Interviewer: What is the target, and where does the binder sit?

Designer: It is an archaeal aromatic ring hydroxylating enzyme, or possibly one domain of it. The site is mostly loops, including the end of the chain, with a few helical residues. The binder is a 91-residue minibinder. All structures and outcomes here are computed, not measured.

Interviewer: The target sequence is: MSLEEKIREKLKGIIDPELGLNIVDLGLIYELKVDNGKALIRMSLTTPACPYGPKILSDAKKAVENVPGVKEARVEITFNPPWNPSMASDEVKAMFENII

The starting binder is: GPSSRRRALRVHIFLEGKRVRVEVEPAKPGVPETPEAAIVMIRAKMRKIAEGKIPEAEFFYAFTEKQERHFRRLLRRLKRKFRKEAKKILQ

Structure prediction before any mutation:
């Protein structure tokens, strides 16, 4: 597995408390880059008003820093574009299909 | 143009008797979101209210005219489908 794949697997351990689904399957990871052990993650939240945003951000940074081969991690929050359920995995999208 | 302008809406979700109610009214301020994301979050709160976990919830959205029409269409669908779901939760 590539370093990017290992990082993505680690991020699957992070759960959105409002929806009970992991941030990778929700499609909240917009960009993941690794260069010389420096990881940059650009991600969103299901709503800009999410009260759990700071904790999710902190947990994501810690999770990525704990991947062997990662020297440092930078996690940025963006709402450009705003999250849409169509960004989620097929399995999660199926859960929303009957209401969107 | 006017159709690109955003209007702020308050969405209030609460239990009235045995029904989870969702009311929409004009408000300030609102947060820009997609209608689809709003609907996903509204359903999550409706479930928690039906389960007795929280007494109510509210959201503040900023939608363009086109987004508001789409949001209202999706909300009608959500209310209809939630009636079936609520029977299992509220029993």
């Amino acid at each position: 597995m590539s370093l990017e794949e290992k990082i993505r697997e680690k991020l699957k351990g992070i759960i959105d408390p409002e929806l009970g689904l992991n941030i990778v399957d929700l499609g909240l990871i917009y960009e993941l880059k690794v260069d010389n052990g420096k990881a940059l993650i650009r991600m969103s939240l299901t709503t800009p008003a999410c009260p759990y945003g700071p904790k999710i951000l902190s947990d994501a940074k810690k999770a990525v820093e704990n991947v062997p081969g990662v020297k440092e991690a930078r996690v940025e929050i963006t709402f450009n574009p705003p999250w849409n359920p169509s960004m989620a995995s097929d399995e999660v999208k199926a859960m929303f299909e009957n209401i969107i | 143009g006017p159709s690109s302008r955003r209007r702020a809406l308050r969405v209030h979700i609460f239990l009235e008797g045995k029904r989870v109610r969702v009311e929409v009214e004009p408000a300030k301020p609102g947060v820009p979101e997609t209608p689809e994301a709003a609907i996903v979050m509204i359903r999550a709160k409706m479930r928690k209210i039906a389960e007795g976990k929280i007494p109510e919830a509210e959201f503040f959205y900023a939608f363009t005219e086109k987004q508001e029409r789409h949001f209202r269409r999706l909300l009608r669908r959500l209310k209809r489908k939630f009636r079936k779901e609520a029977k299992k939760i509220l029993q």

What does E36D do in the binder's first helix?

Designer: The modelled interaction gets weaker. Aspartate still rests against target P85 and I100, but binder E33 loses its contact with target P48. The charge is unchanged, so glutamate's extra length may matter.

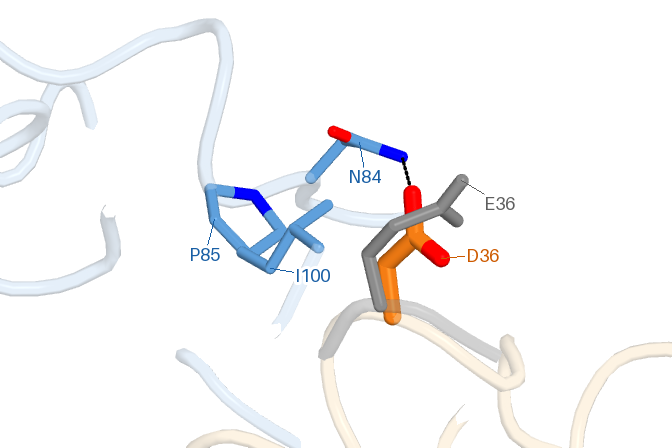
E36D near target N84, P85 and I100, with the old side chain gray, the new one orange and target residues blue. Here and below, any dashes link polar atoms that lie close in one sampled model; the description keeps to bonds found in a majority of the models.

Interviewer: And H70R, in the second helix?

Designer: It comes out about level. Histidine has no stable contact, and arginine only grazes target I100. The starting design remains the parent, the best so far, on which each variant is built.

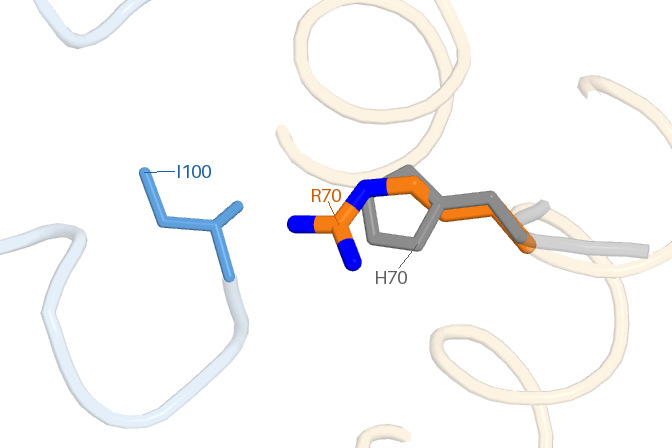
H70R near target I100.

Interviewer: What about P32K/E33V/H70R, which adds two loop mutations?

Designer: That comes out ahead in the prediction and becomes the parent. V33 keeps glutamate's packing against target T47, but loses the hydrogen bond to it and the contact with target P48. K32 brushes target P48, as proline does, and also P82, while R70 has no steady partner. Binder V40 gains target I100, whereas binder I39 and L78 let go of target I99, and binder K81 stops packing against target N98. These contacts don't clearly explain the gain, and no single mutation can take the credit.

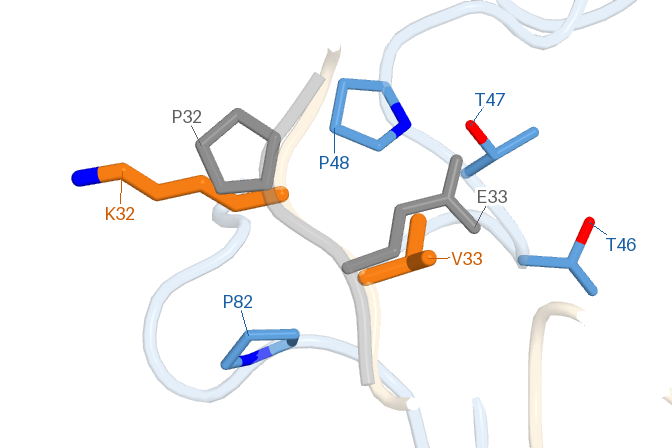
E33V and P32K near target T46, T47, P48 and P82.

Interviewer: How does K81R fare in the second helix?

Designer: The prediction is essentially unchanged, so K81 stays. Both long, positive side chains donate a hydrogen bond to the backbone of target N98.

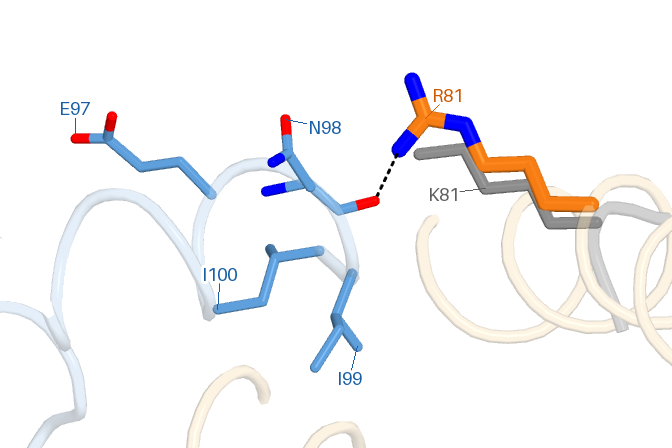
K81R near target E97, N98, I99 and I100.

Interviewer: What happens with E36N?

Designer: The modelled interaction gets much weaker. The parent's glutamate lies against target P85 and I100, but with the shorter, neutral asparagine the binder cannot be placed reliably, leaving no new contacts to interpret.

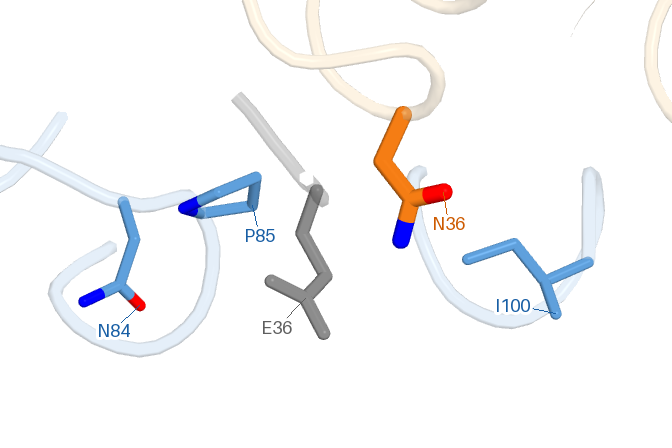
E36N near target N84, P85 and I100.

Interviewer: And P29K, in the binder's loop?

Designer: It comes out ahead in the prediction and is carried forward. Neither residue has a stable target contact, so the interface offers no explanation. A freer backbone or the added positive charge might help, but that is conjecture.

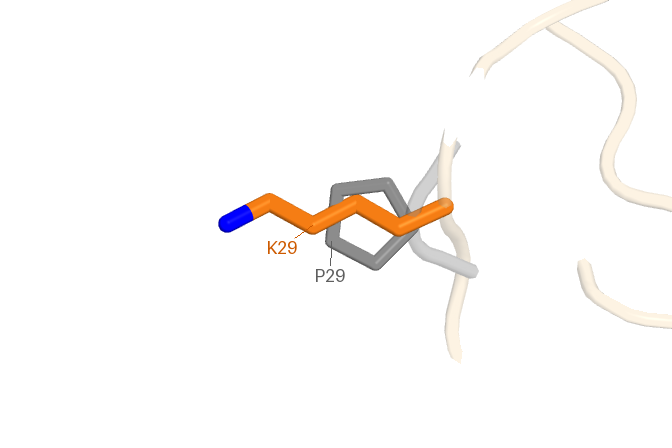
P29K, with no target residue close enough to draw.

Interviewer: What about I39V/R43K/L78A, across both helices?

Designer: This variant falls behind in the prediction. V39 and A78 both settle against target I100, which I39 only skims and L78 does not hold. K43 keeps arginine's contact with target I99 and adds a hydrogen bond to its backbone, and binder K81 gains one to the backbone of target E97. However, binder E36 and L74 lose target I100, and binder V31 loses target A49. The smaller side chains may together shift how the binder sits.

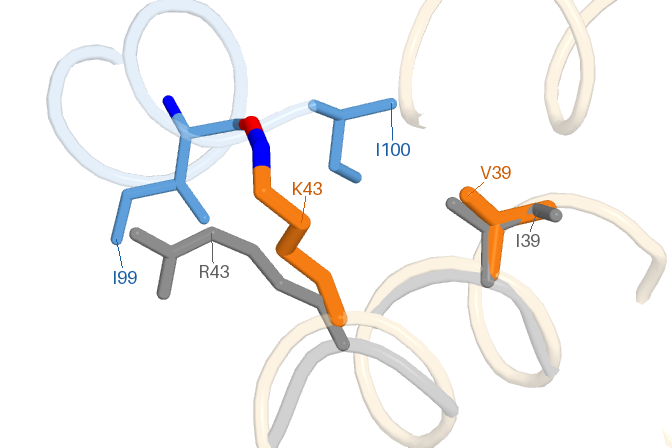
R43K and I39V near target I99 and I100.

Interviewer: What does E36N do now that the parent carries K29?

Designer: Again it lands far behind in the prediction. Glutamate's packing against target P85 and I100 gives way to an uncertain binding arrangement, so K29 does not rescue it.

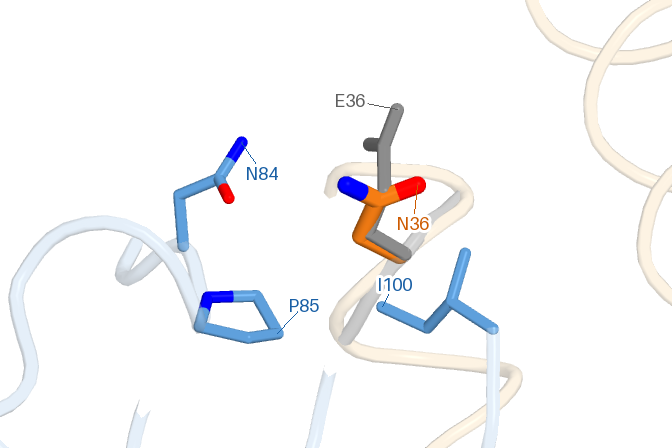
E36N laid onto the parent's pose, near target N84, P85 and I100.

Interviewer: And E36M?

Designer: The modelled interaction is much weaker here too, with no dependable placement. Methionine is long and hydrophobic, yet cannot stand in for glutamate against target P85 and I100. Taken with aspartate's milder loss, this suggests that both charge and reach matter, although no salt bridge accounts for the charge preference.

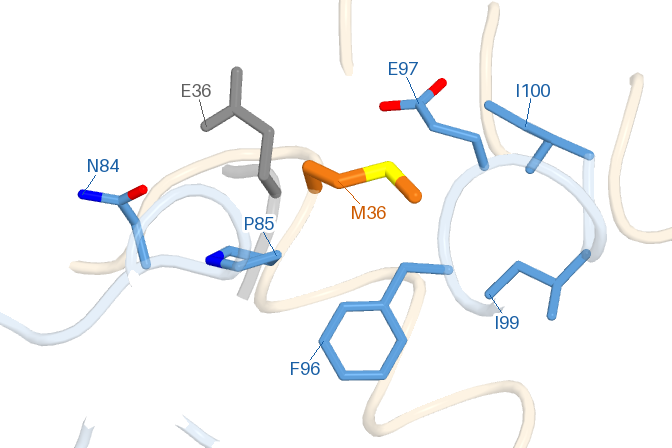
E36M near target N84, P85, F96, E97, I99 and I100.

Interviewer: How about L78F in the second helix?

Designer: It comes out behind in the prediction. Leucine has no steady contact in this parent, while phenylalanine reaches target I99. That added contact doesn't explain the loss, though a rigid ring may be awkward to accommodate.

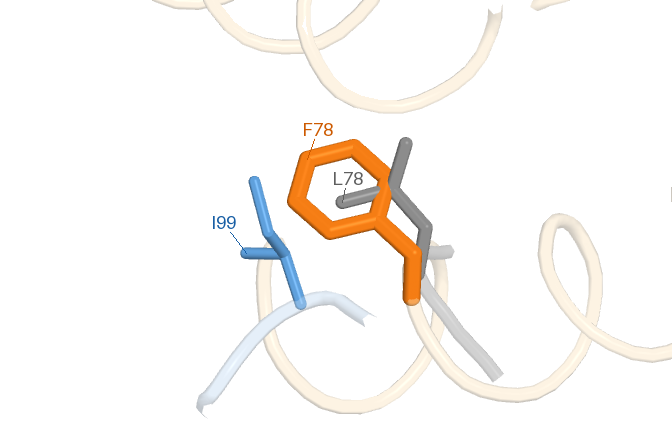
L78F near target I99.

Interviewer: What does V40I do in the first helix?

Designer: It makes the modelled interaction much weaker. Valine nestles among target L19, P85, F96 and I100, and isoleucine keeps those and adds target I99. Both suit a hydrophobic patch chemically, so the likely problem is too little room for the extra carbon.

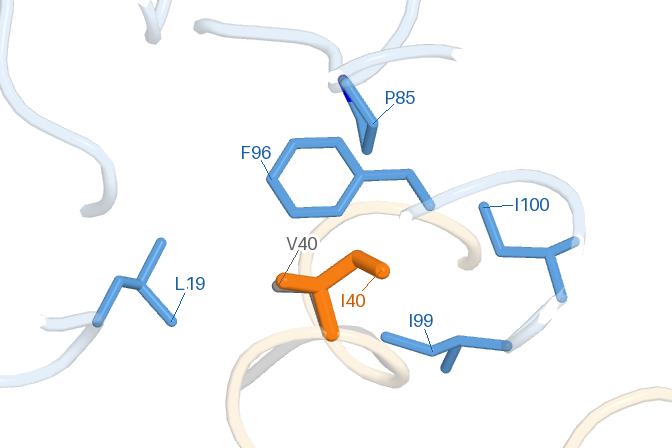
V40I near target L19, P85, F96, I99 and I100.

Interviewer: And M41L, next door?

Designer: The modelled interaction gets stronger, and this is the new parent. Methionine lies against target E18 and L19, whereas leucine keeps L19 and trades E18 for target T46 and T47. Binder I39 and L78 also regain target I99, and binder K81 again rests against target N98. The compact, branched side chain plausibly fits beside the threonines and lets the rest of the binder settle.

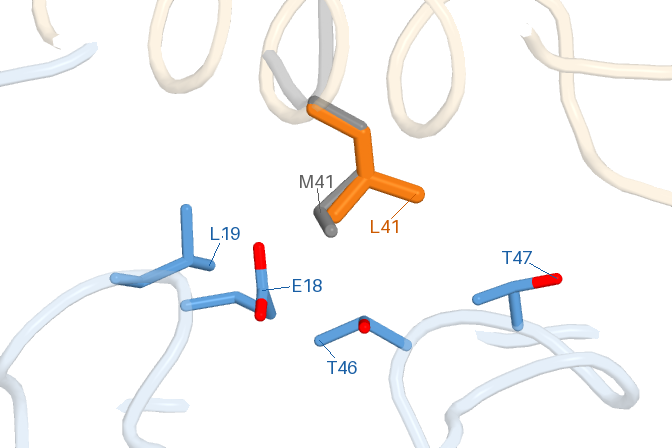
M41L near target E18, L19, T46 and T47.

Interviewer: What about T34I in the loop?

Designer: The prediction puts it behind the parent. Threonine hydrogen-bonds to the backbone of target W83. Isoleucine has no hydroxyl and leans on target P82 and N84 instead, which apparently does not repay the lost bond.

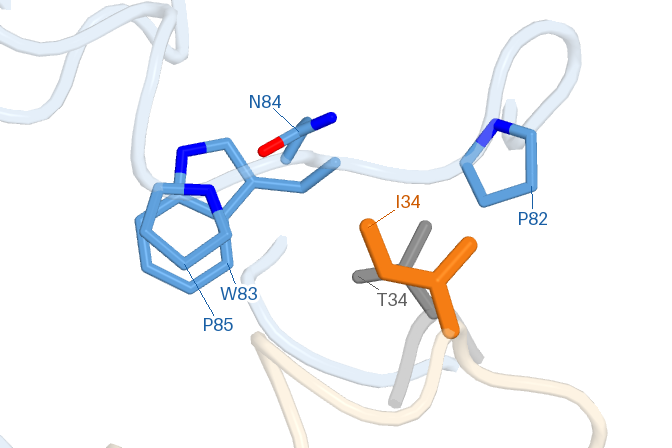
T34I near target P82, W83, N84 and P85.

Interviewer: How does L41E fare?

Designer: It comes out far behind in the prediction. Of leucine's target partners, L19, T46 and T47, glutamate keeps only T47, and binder V31 loses target P48. A carboxylate is probably costly beside hydrophobic target L19, and nearby target E18 may repel it.

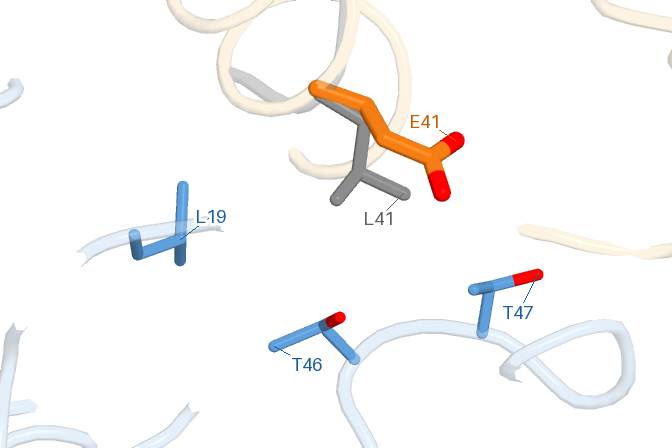
L41E near target L19, T46 and T47.

Interviewer: And I39L/L41Q/K48I, all in the first helix?

Designer: Together they weaken the modelled interaction greatly. Position 39 switches from target I99 to I100. Q41 only grazes target E18 and T47, and I48 loses lysine's faint contact with target P17 and E18. Binder T34 moves its hydrogen bond from target W83 to N84, and binder E36 and L74 lose target I100. Binder V40 gains target W83, and binder K81 bonds to the backbone of target E97, without making up the difference. Losing leucine's packing at 41 is a plausible contributor, but it isn't isolated here.

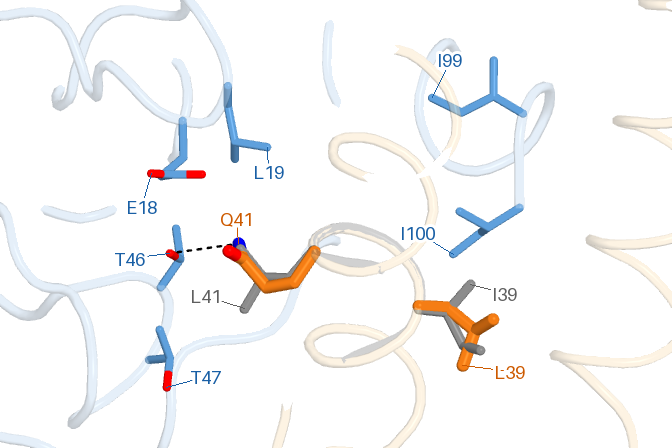
L41Q and I39L near target E18, L19, T46, T47, I99 and I100.

Interviewer: What happens with L41R?

Designer: The modelled interaction gets weaker. Arginine keeps target T46 and T47, hydrogen-bonds to T46 and reaches target E18, but gives up target L19. Its long stem may preserve some packing, which would fit a smaller loss than glutamate's. Every polar replacement at this position loses L19, which suggests that contact is valuable.

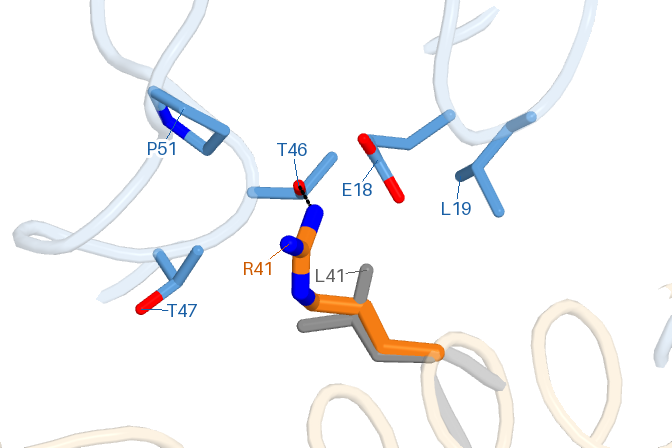
L41R near target E18, L19, T46, T47 and P51.

Interviewer: What about I39F?

Designer: It trails the parent in the prediction. Isoleucine contacts target I99, and phenylalanine spans both I99 and I100. The contacts alone don't explain the result, though the ring may be too bulky for the end of the target chain.

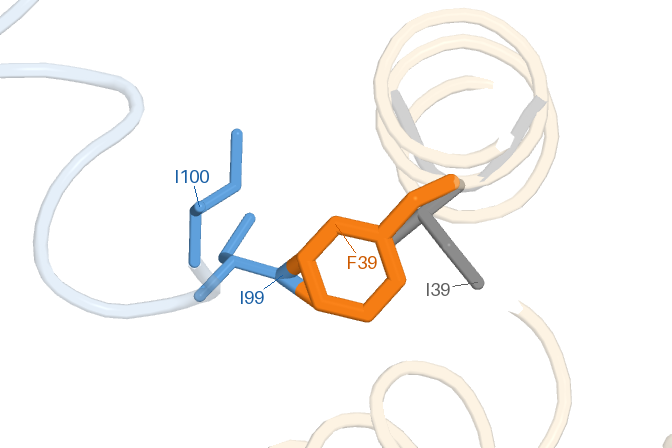
I39F near target I99 and I100.

Interviewer: And R77S, in the second helix?

Designer: The prediction is about even, so the parent keeps R77. Serine loses arginine's hydrogen bond to the backbone of target I100, and binder I39 and K81 stop packing against target I99 and N98, respectively. Those contacts appear dispensable in this setting.

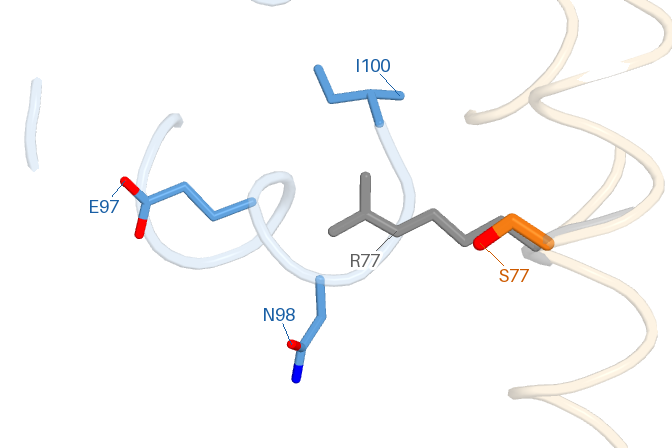
R77S near target E97, N98 and I100.

Interviewer: Which design is best overall?

Designer: The one carrying P29K/P32K/E33V/M41L/H70R. It comes out far ahead of the start in the prediction, with a confidently modelled interface.

Its sequence is: GPSSRRRALRVHIFLEGKRVRVEVEPAKKGVKVTPEAAIVLIRAKMRKIAEGKIPEAEFFYAFTEKQERRFRRLLRRLKRKFRKEAKKILQ

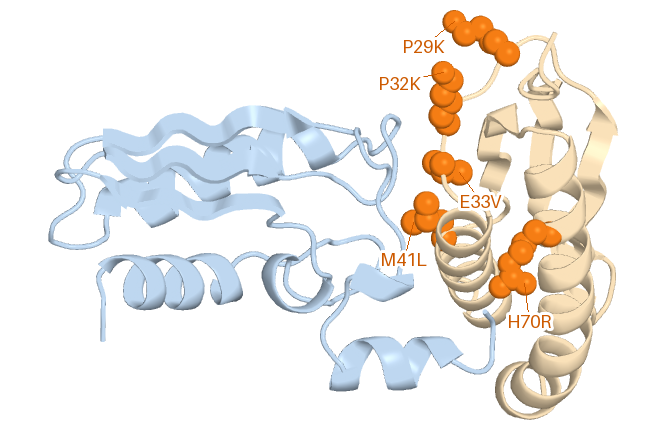
The whole final complex, with the target pale blue, the binder pale orange and side chains that differ from the start as orange spheres.

Interviewer: So what does this target want from a binder?

Designer: The predictions favor a closely fitted first helix, with glutamate at 36 against target P85 and I100, valine at 40 against target L19, P85 and F96, and leucine at 41 against target L19, T46 and T47. In the loop, they favor threonine at 34 bonding to the backbone of target W83, and lysine at 29. Binder K32, V33 and R70 are supported only as a group.

Binder V31 on target P48 and A49, binder A37 on target W83, binder L74 on target I100 and the salt bridge from binder K45 to target E18 are also part of the modelled interface, though no variant changes those residues. Binder position 77 tolerates serine, and 81 tolerates arginine.

The predictions disfavor shortening or neutralizing the side chain at 36, enlarging it at 40, putting a charge at 41, and placing phenylalanine at 39 or 78, where isoleucine and leucine do better. At this site they appear to reward fit more than added contacts.